Q: The target is an unannotated protein from an Actinomycetes bacterium.

Target sequence: MLEKHYAPNCQVELVDSSQQALQRFDEISDQGLTAEIIDFQDDLEMYAKQLYARLRQADERKIHTVLAVMPSKGGLGDAIRDRLIKAAASN

Starting nanobody, numbered sequentially: QVQLVESGGGVVQPGRSLRLSCAASGSTSFIRVMGWYRQAPGKQRELVASIRVSDGKTNYADSVKGRFTISRDNSKNTMYLQMNSLKPEDTAVYYCYANLLFPLPGGSYLGEDYWGQGTQVTVSS

Folding the sequences together gives this model.
């Protein structure tokens, strides 16, 4: 069974950069929806530690969309990217 | 923290105009989008119009396109909704709305929204 570690009510949308995240925020907000941004700028240990807590907190604040900036590929980054892809698919 | 205060609501006859104002105060530098919602009795709140702070791009509900114009005075942190050719179906409480994006250490941003108290607009003959 594919594992769903957390299935938030908010949508998780993956983006490739901080700039893309800000652009997507404006597009989502133009439609009257709330959003926020998760970006750890390749502090991969912190990303791994805090990802699910950040998603839970956004859900508690009833944020519609969390824009998650994917970390660089390789090593721990691959594991985090896999978690992000699964989080985004659960919406 | 942001406070949003609406003004300009009232009772008018069909075909007339009203101009709503929304004054923002507090941590206004983090506002990225402002807008107006309305809620008629027994209905869900709906987006009427929005405006981006960065470039002034606007968005409108289909039901108000061509009749309503949203604008913003950056120097006064005040947003306006010019409502022309008002119809009975425009009757609602109108709420000012702002989406904010607060920077956090490490590149993340905390998203928040703020709402005004609402101002009543009634269009009746």
């Amino acid at each position: 069974m594919l594992e769903k570690h957390y299935a938030p009510n908010c949508q998780v949308e993956l983006v490739d950069s901080s700039q893309q995240a800000l652009q997507r925020f404006d597009e989502i907000s133009d439609q009257g929806l709330t959003a926020e941004i998760i970006d750890f700028q390749d502090d991969l240990e912190m990303y791994a530690k805090q990802l699910y807590a950040r998603l839970r907190q956004a859900d508690e604040r009833k944020i519609h969309t969390v824009l998650a900036v994917m970390p660089s590929k390789g090593g721990l980054g691959d594991a985090i990217r896999d978690r992000l892809i699964k989080a985004a698919a659960s919406n | 923290q942001v406070q949003l205060v609406e003004s300009g609501g009232g009772v008018v006859q069909p075909g007339r105009s009203l101009r709503l104002s929304c004054a923002a105060s507090g941590s206004t530098s983090f506002i990225r989008v402002m807008g107006w919602y309305r809620q008629a009795p027994g209905k869900q709140r709906e987006l009427v119009a929005s405006i981006r702070v960065s470039d002034g791009k606007t968005n409108y509900a289909d039901s108000v396109k061509g009749r309503f114009t949203i604008s913003r005075d950056n120097s006064k942190n005040t947003m306006y909704l010019q409502m022309n050719s008002l119809k009975p179906e425009d009757t609602a409480v109108y709420y000012c709305y702002a989406n904010l994006l607060f920077p956090l250490p490490g590149g993340s941003y905390l998203g928040e929204d703020y709402w005004g108290q609402g101002t009543q607009v009634t269009v009746s003959s």

A: All structures and binding effects here are computed estimates, untested by experiment.

Q: What does Arg32→Ile do in the binder's CDR1?

A: It ranks far lower, with no reliable pose. Arg32 lies against the target's Phe25 and forms a salt bridge with Asp26. Isoleucine is shorter and uncharged, so it probably cannot anchor the loop on this helix.

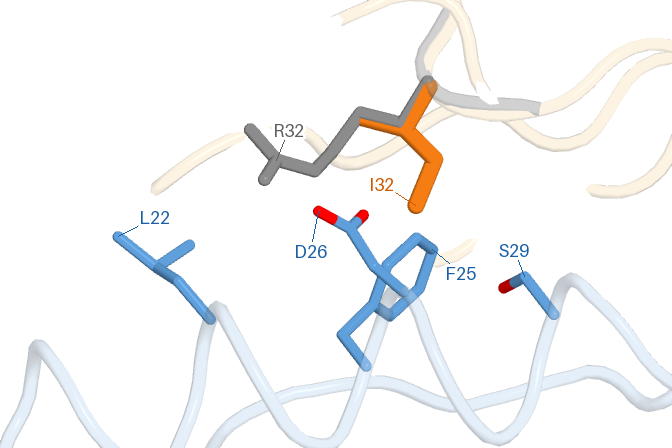
Arg32→Ile overlaid on the earlier pose near target Phe25 and Asp26, with the old side chain gray, the new one orange and target residues blue. In every panel, a dashed line is a polar contact in that particular model; the text goes by what most predictions agree on, which may be fewer bonds.

Q: And Pro105→Tyr, in CDR3?

A: This variant outperforms the start in silico and becomes the current lead. Proline makes no consistent contact, while tyrosine grazes the target's Phe40. Binder Gly107 gains a backbone hydrogen bond with target Asp39, although binder Ser108 loses its bond to target Arg54. Removing proline's constraint may let the loop settle differently.

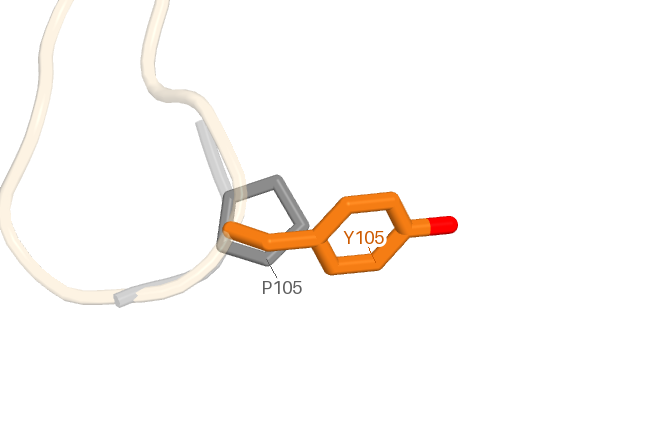
Pro105→Tyr, with no target residue close enough to draw.

Q: What about Leu104→Glu next door?

A: It is predicted to impair binding severely. Leucine brushes the target's Arg54, but glutamate finds no stable partner despite its complementary charge. The pose shifts: CDR2 gains contacts with target Gln23 and Asp26, while binder Arg32, Val33 and Tyr37 lose contacts with Phe25, Ser29 and Gly32.

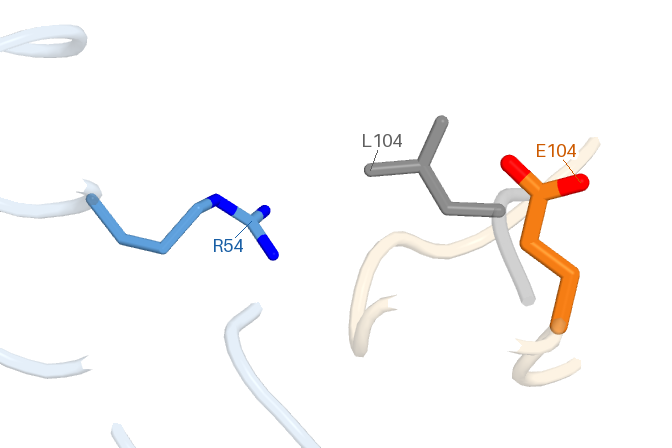
Leu104→Glu beside target Arg54.

Q: How does Ser108→Gly fare?

A: It ranks far below the current lead, and its placement on the target is uncertain. This CDR3 serine hydrogen-bonds to the backbone of target Asp39. Glycine lacks the hydroxyl and adds flexibility, either of which could unsettle the loop.

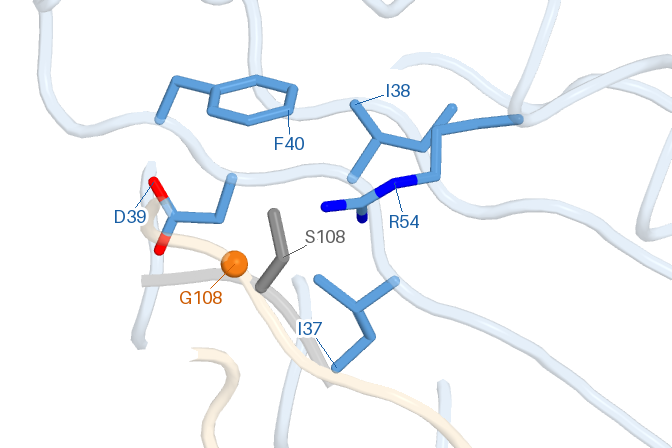
Ser108→Gly near target Ile38, Asp39 and Arg54.

Q: What happens with Leu110→Tyr?

A: The variant underperforms badly in silico. Leucine, in CDR3, rests against the target's Arg61, and tyrosine keeps that contact while adding a hydrogen bond to it. The contacts do not explain the drop.

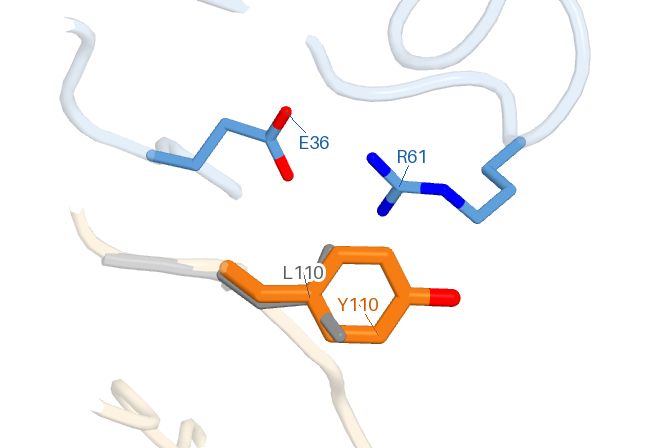
Leu110→Tyr with target Glu36 and Arg61.

Q: Back at position 108, what about Ser108→His?

A: Histidine is predicted to impair binding sharply, and no dependable pose emerges. It can form hydrogen bonds, but its ring probably cannot reproduce serine's short link to the target's Asp39 backbone. Together with glycine, this suggests a need for a small polar side chain.

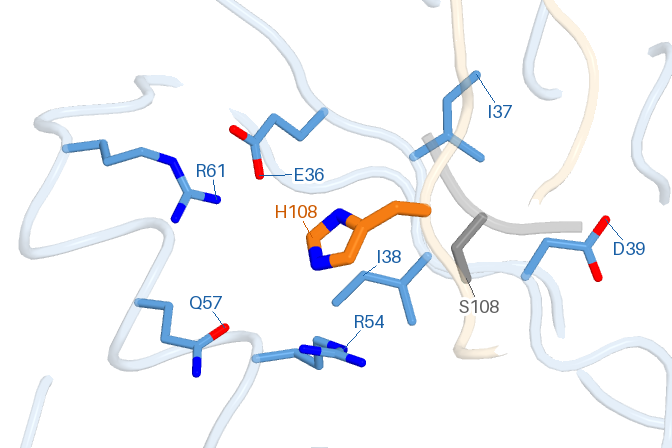
Ser108→His near target Ile38, Asp39 and Arg54.

Q: What does Tyr109→Ala do?

A: It ranks lower. This CDR3 tyrosine packs against target Leu22 and Ile37 and pairs its backbone with Ile37, whereas alanine keeps no lasting contact. The binder shifts, gaining CDR2 contacts with Gln23 and Asp26 but loosening at Ser29 and Gly32. The ring's hydrophobic packing probably holds the backbone pairing in place.

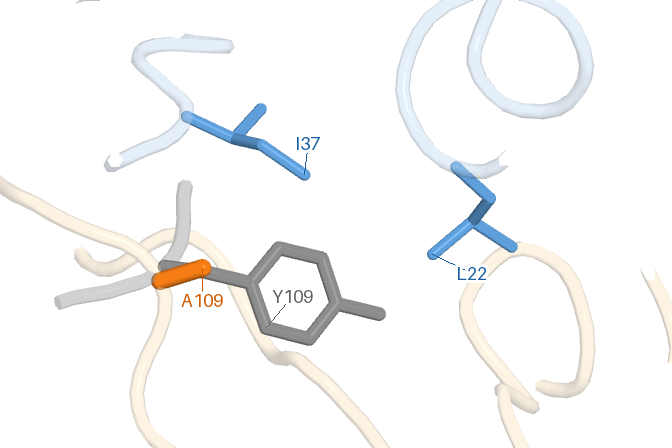
Tyr109→Ala beside target Leu22 and Ile37.

Q: And Leu104→Val?

A: Valine underperforms the current lead in silico. Like leucine, it only skims the target's Arg54, but binder Leu110 loses its packing on target Arg61. The shorter, branched side chain may support the loop less well.

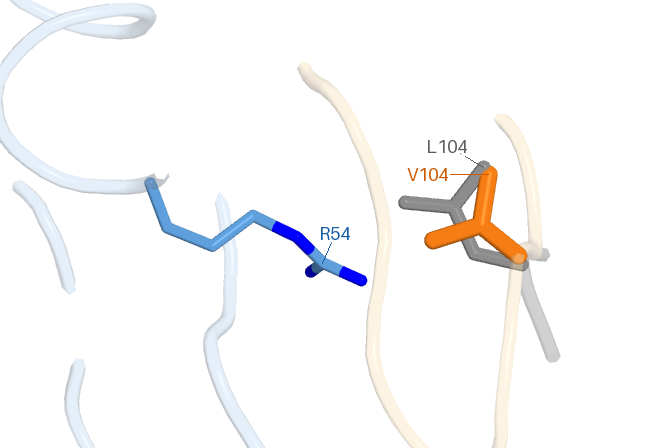
Leu104→Val beside target Arg54.

Q: How does Leu101→Arg turn out?

A: It ranks much lower, and the binder has no well-defined position. Leu101, in CDR3, sits against the target's Phe25. A long, charged side chain is probably a poor match for that hydrophobic surface.

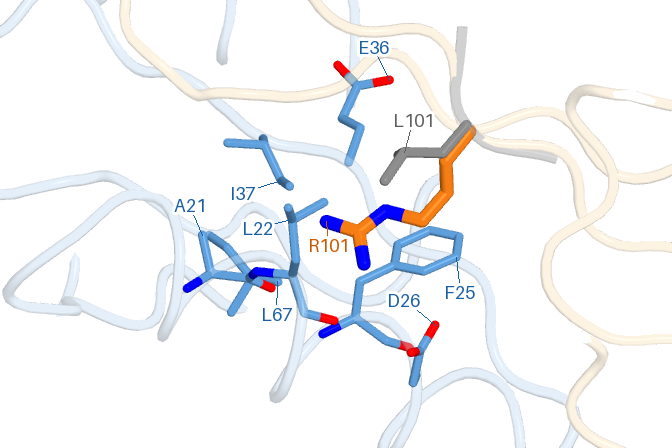
Leu101→Arg overlaid on the earlier pose, near target Leu22, Phe25 and Ile37.

Q: What about its neighbor, with Leu100→Phe?

A: This mutation is predicted to impair binding. Both side chains make only glancing contact with the target's Phe25, so the ring adds bulk without adding packing. The contacts give no clear reason for the loss.

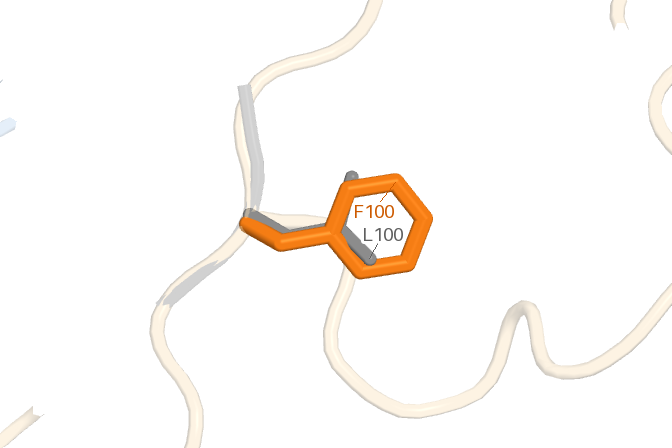
Leu100→Phe, with no target residue within drawing range.

Q: What comes of Asp113→Gln, late in CDR3?

A: It is predicted to improve binding greatly and becomes the current lead, carrying Tyr105 with it. Glutamine keeps aspartate's packing on target Thr34 and adds a hydrogen bond to the Gly32 backbone. Binder Tyr97 also bonds to that backbone, and binder Asn99 gains packing on Phe25. Glutamine is longer and, unlike aspartate, can donate a hydrogen bond to a backbone carbonyl, which plausibly explains the gain.

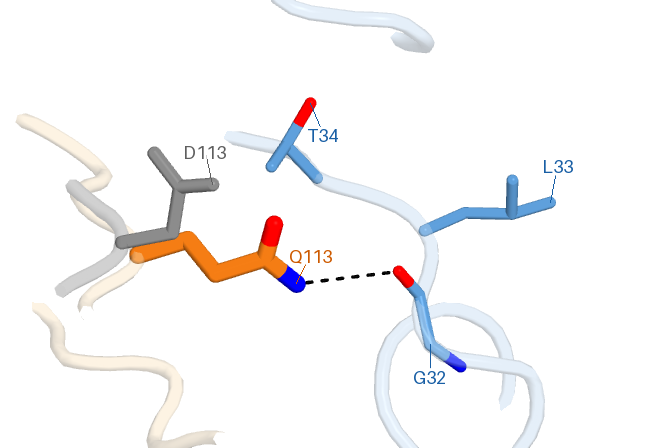
Asp113→Gln beside target Gly32, Leu33 and Thr34.

Q: And Gly111→Lys?

A: It ranks far lower, with no trustworthy pose. This CDR3 glycine hydrogen-bonds through its backbone to target Glu36 and Arg61. Lysine might seem a match for the glutamate, but so close an approach probably leaves no room for it.

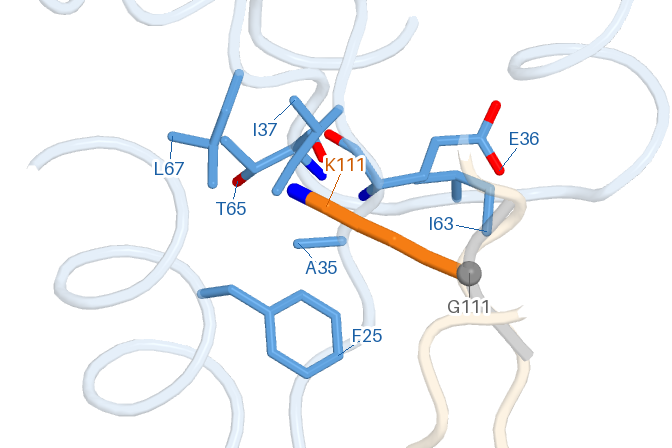
Gly111→Lys overlaid on the earlier pose, near target Ala35, Glu36 and Ile37.

Q: What about Gly111→Ala?

A: Alanine also underperforms by a wide margin in silico. It keeps the backbone bonds to target Glu36 and Arg61 and adds packing on Glu36, so the contacts alone do not account for this. Both substitutions suggest that the site needs glycine's small size or backbone freedom.

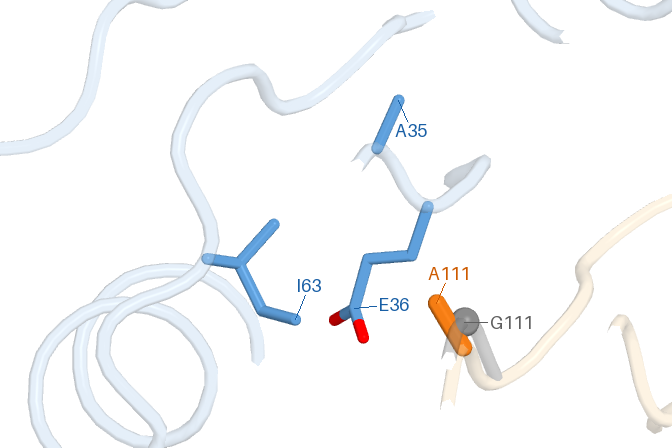
Gly111→Ala with target Ala35, Glu36 and Ile63.

Q: How does Leu104→Phe compare?

A: It ranks about level, so leucine stays. The ring packs more fully on target Arg54, and binder Ser108 gains contact with Ile38, but binder Tyr109 and Leu110 lose their packing on Leu22 and Arg61. These changes may cancel. Given glutamate and valine, the position seems to prefer a large hydrophobic residue.

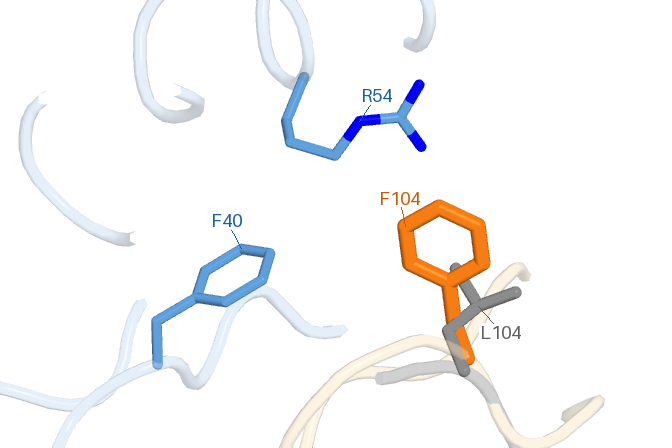
Leu104→Phe with target Phe40 and Arg54.

Q: What does Lys57→Tyr do in CDR2?

A: Predicted binding is essentially unchanged, and the mutation is not kept. Either residue only grazes the target's Asp30, so lysine's charge seems to contribute little at this edge.

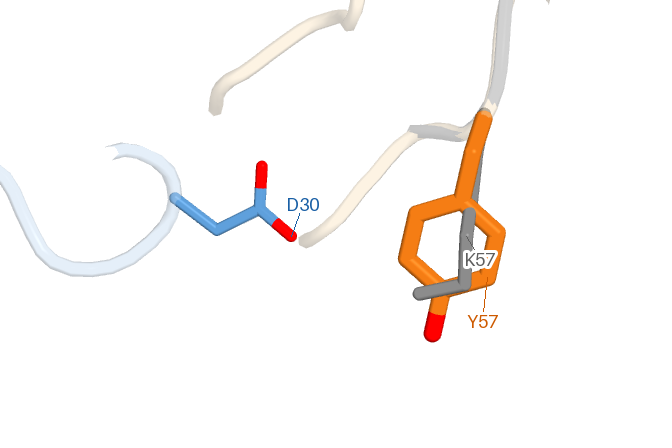
Lys57→Tyr beside target Asp30.

Q: And Leu100→Ser?

A: It performs much like the current lead in silico and is not carried forward. Serine brushes target Phe25 just as leucine does, suggesting that this position supplies little hydrophobic packing.

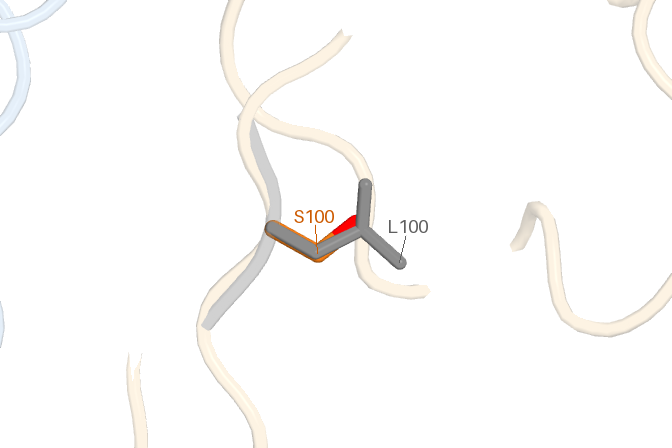
Leu100→Ser, with no target residue near enough to show.

Q: What about Leu100→Val?

A: The ranking hardly moves, and leucine stays again. Valine keeps the faint contact with target Phe25, though binder Tyr97 loses its bond to the Gly32 backbone. The position appears to tolerate smaller residues better than phenylalanine.

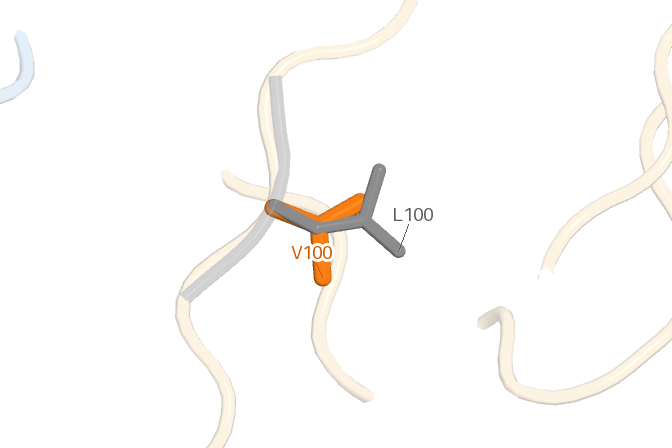
Leu100→Val, with no target residue close enough to appear.

Q: Which design is best overall?

A: The one with Pro105→Tyr/Asp113→Gln, which ranks far higher than the start and has a confidently predicted interface. In its model, Tyr105 packs against target Phe40, Asp43 and Met46 and hydrogen-bonds to Asp43.

Final sequence: QVQLVESGGGVVQPGRSLRLSCAASGSTSFIRVMGWYRQAPGKQRELVASIRVSDGKTNYADSVKGRFTISRDNSKNTMYLQMNSLKPEDTAVYYCYANLLFPLYGGSYLGEQYWGQGTQVTVSS

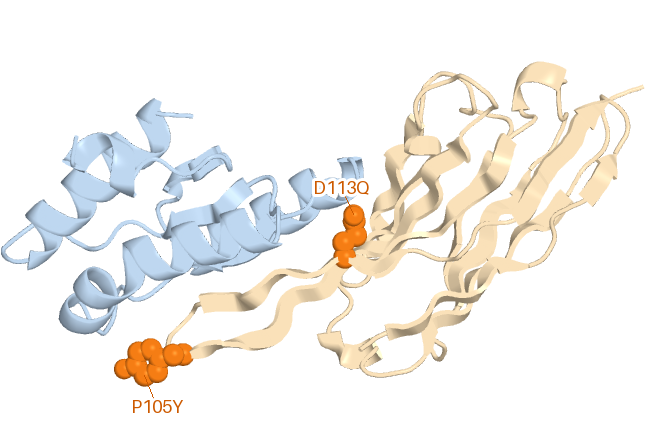
The final complex, with the target pale blue, the binder pale orange and the mutated Tyr105 and Gln113 side chains as orange spheres.

Q: What does this target want from a binder?

A: Along the target's helix from Phe25 to Asp30, the predictions favor positive charge beside hydrophobic packing. Binder Arg32 and Arg52 pair with Asp26 and Asp30, while Leu101 covers Phe25. At the target's loop around Gly32, they favor neutral hydrogen-bond donors, notably binder Gln113, alongside Tyr97 and Asn99.

Along the target's strand and loop from Glu36 to Asp39, they favor a close-fitting CDR3 backbone, with a small polar serine at 108, tyrosine at 109 against Leu22 and Ile37, leucine at 110 against Arg61, and glycine at 111. They also prefer tyrosine to proline at 105 and a large hydrophobic residue at 104. Binder positions 57 and 100 offer little gain with the residues tried.

The changes to avoid, by these predictions, are removing Arg32, replacing Ser108 or Gly111, shrinking Tyr109, putting charge at 101 or 104, and placing aromatic rings at 100 or 110.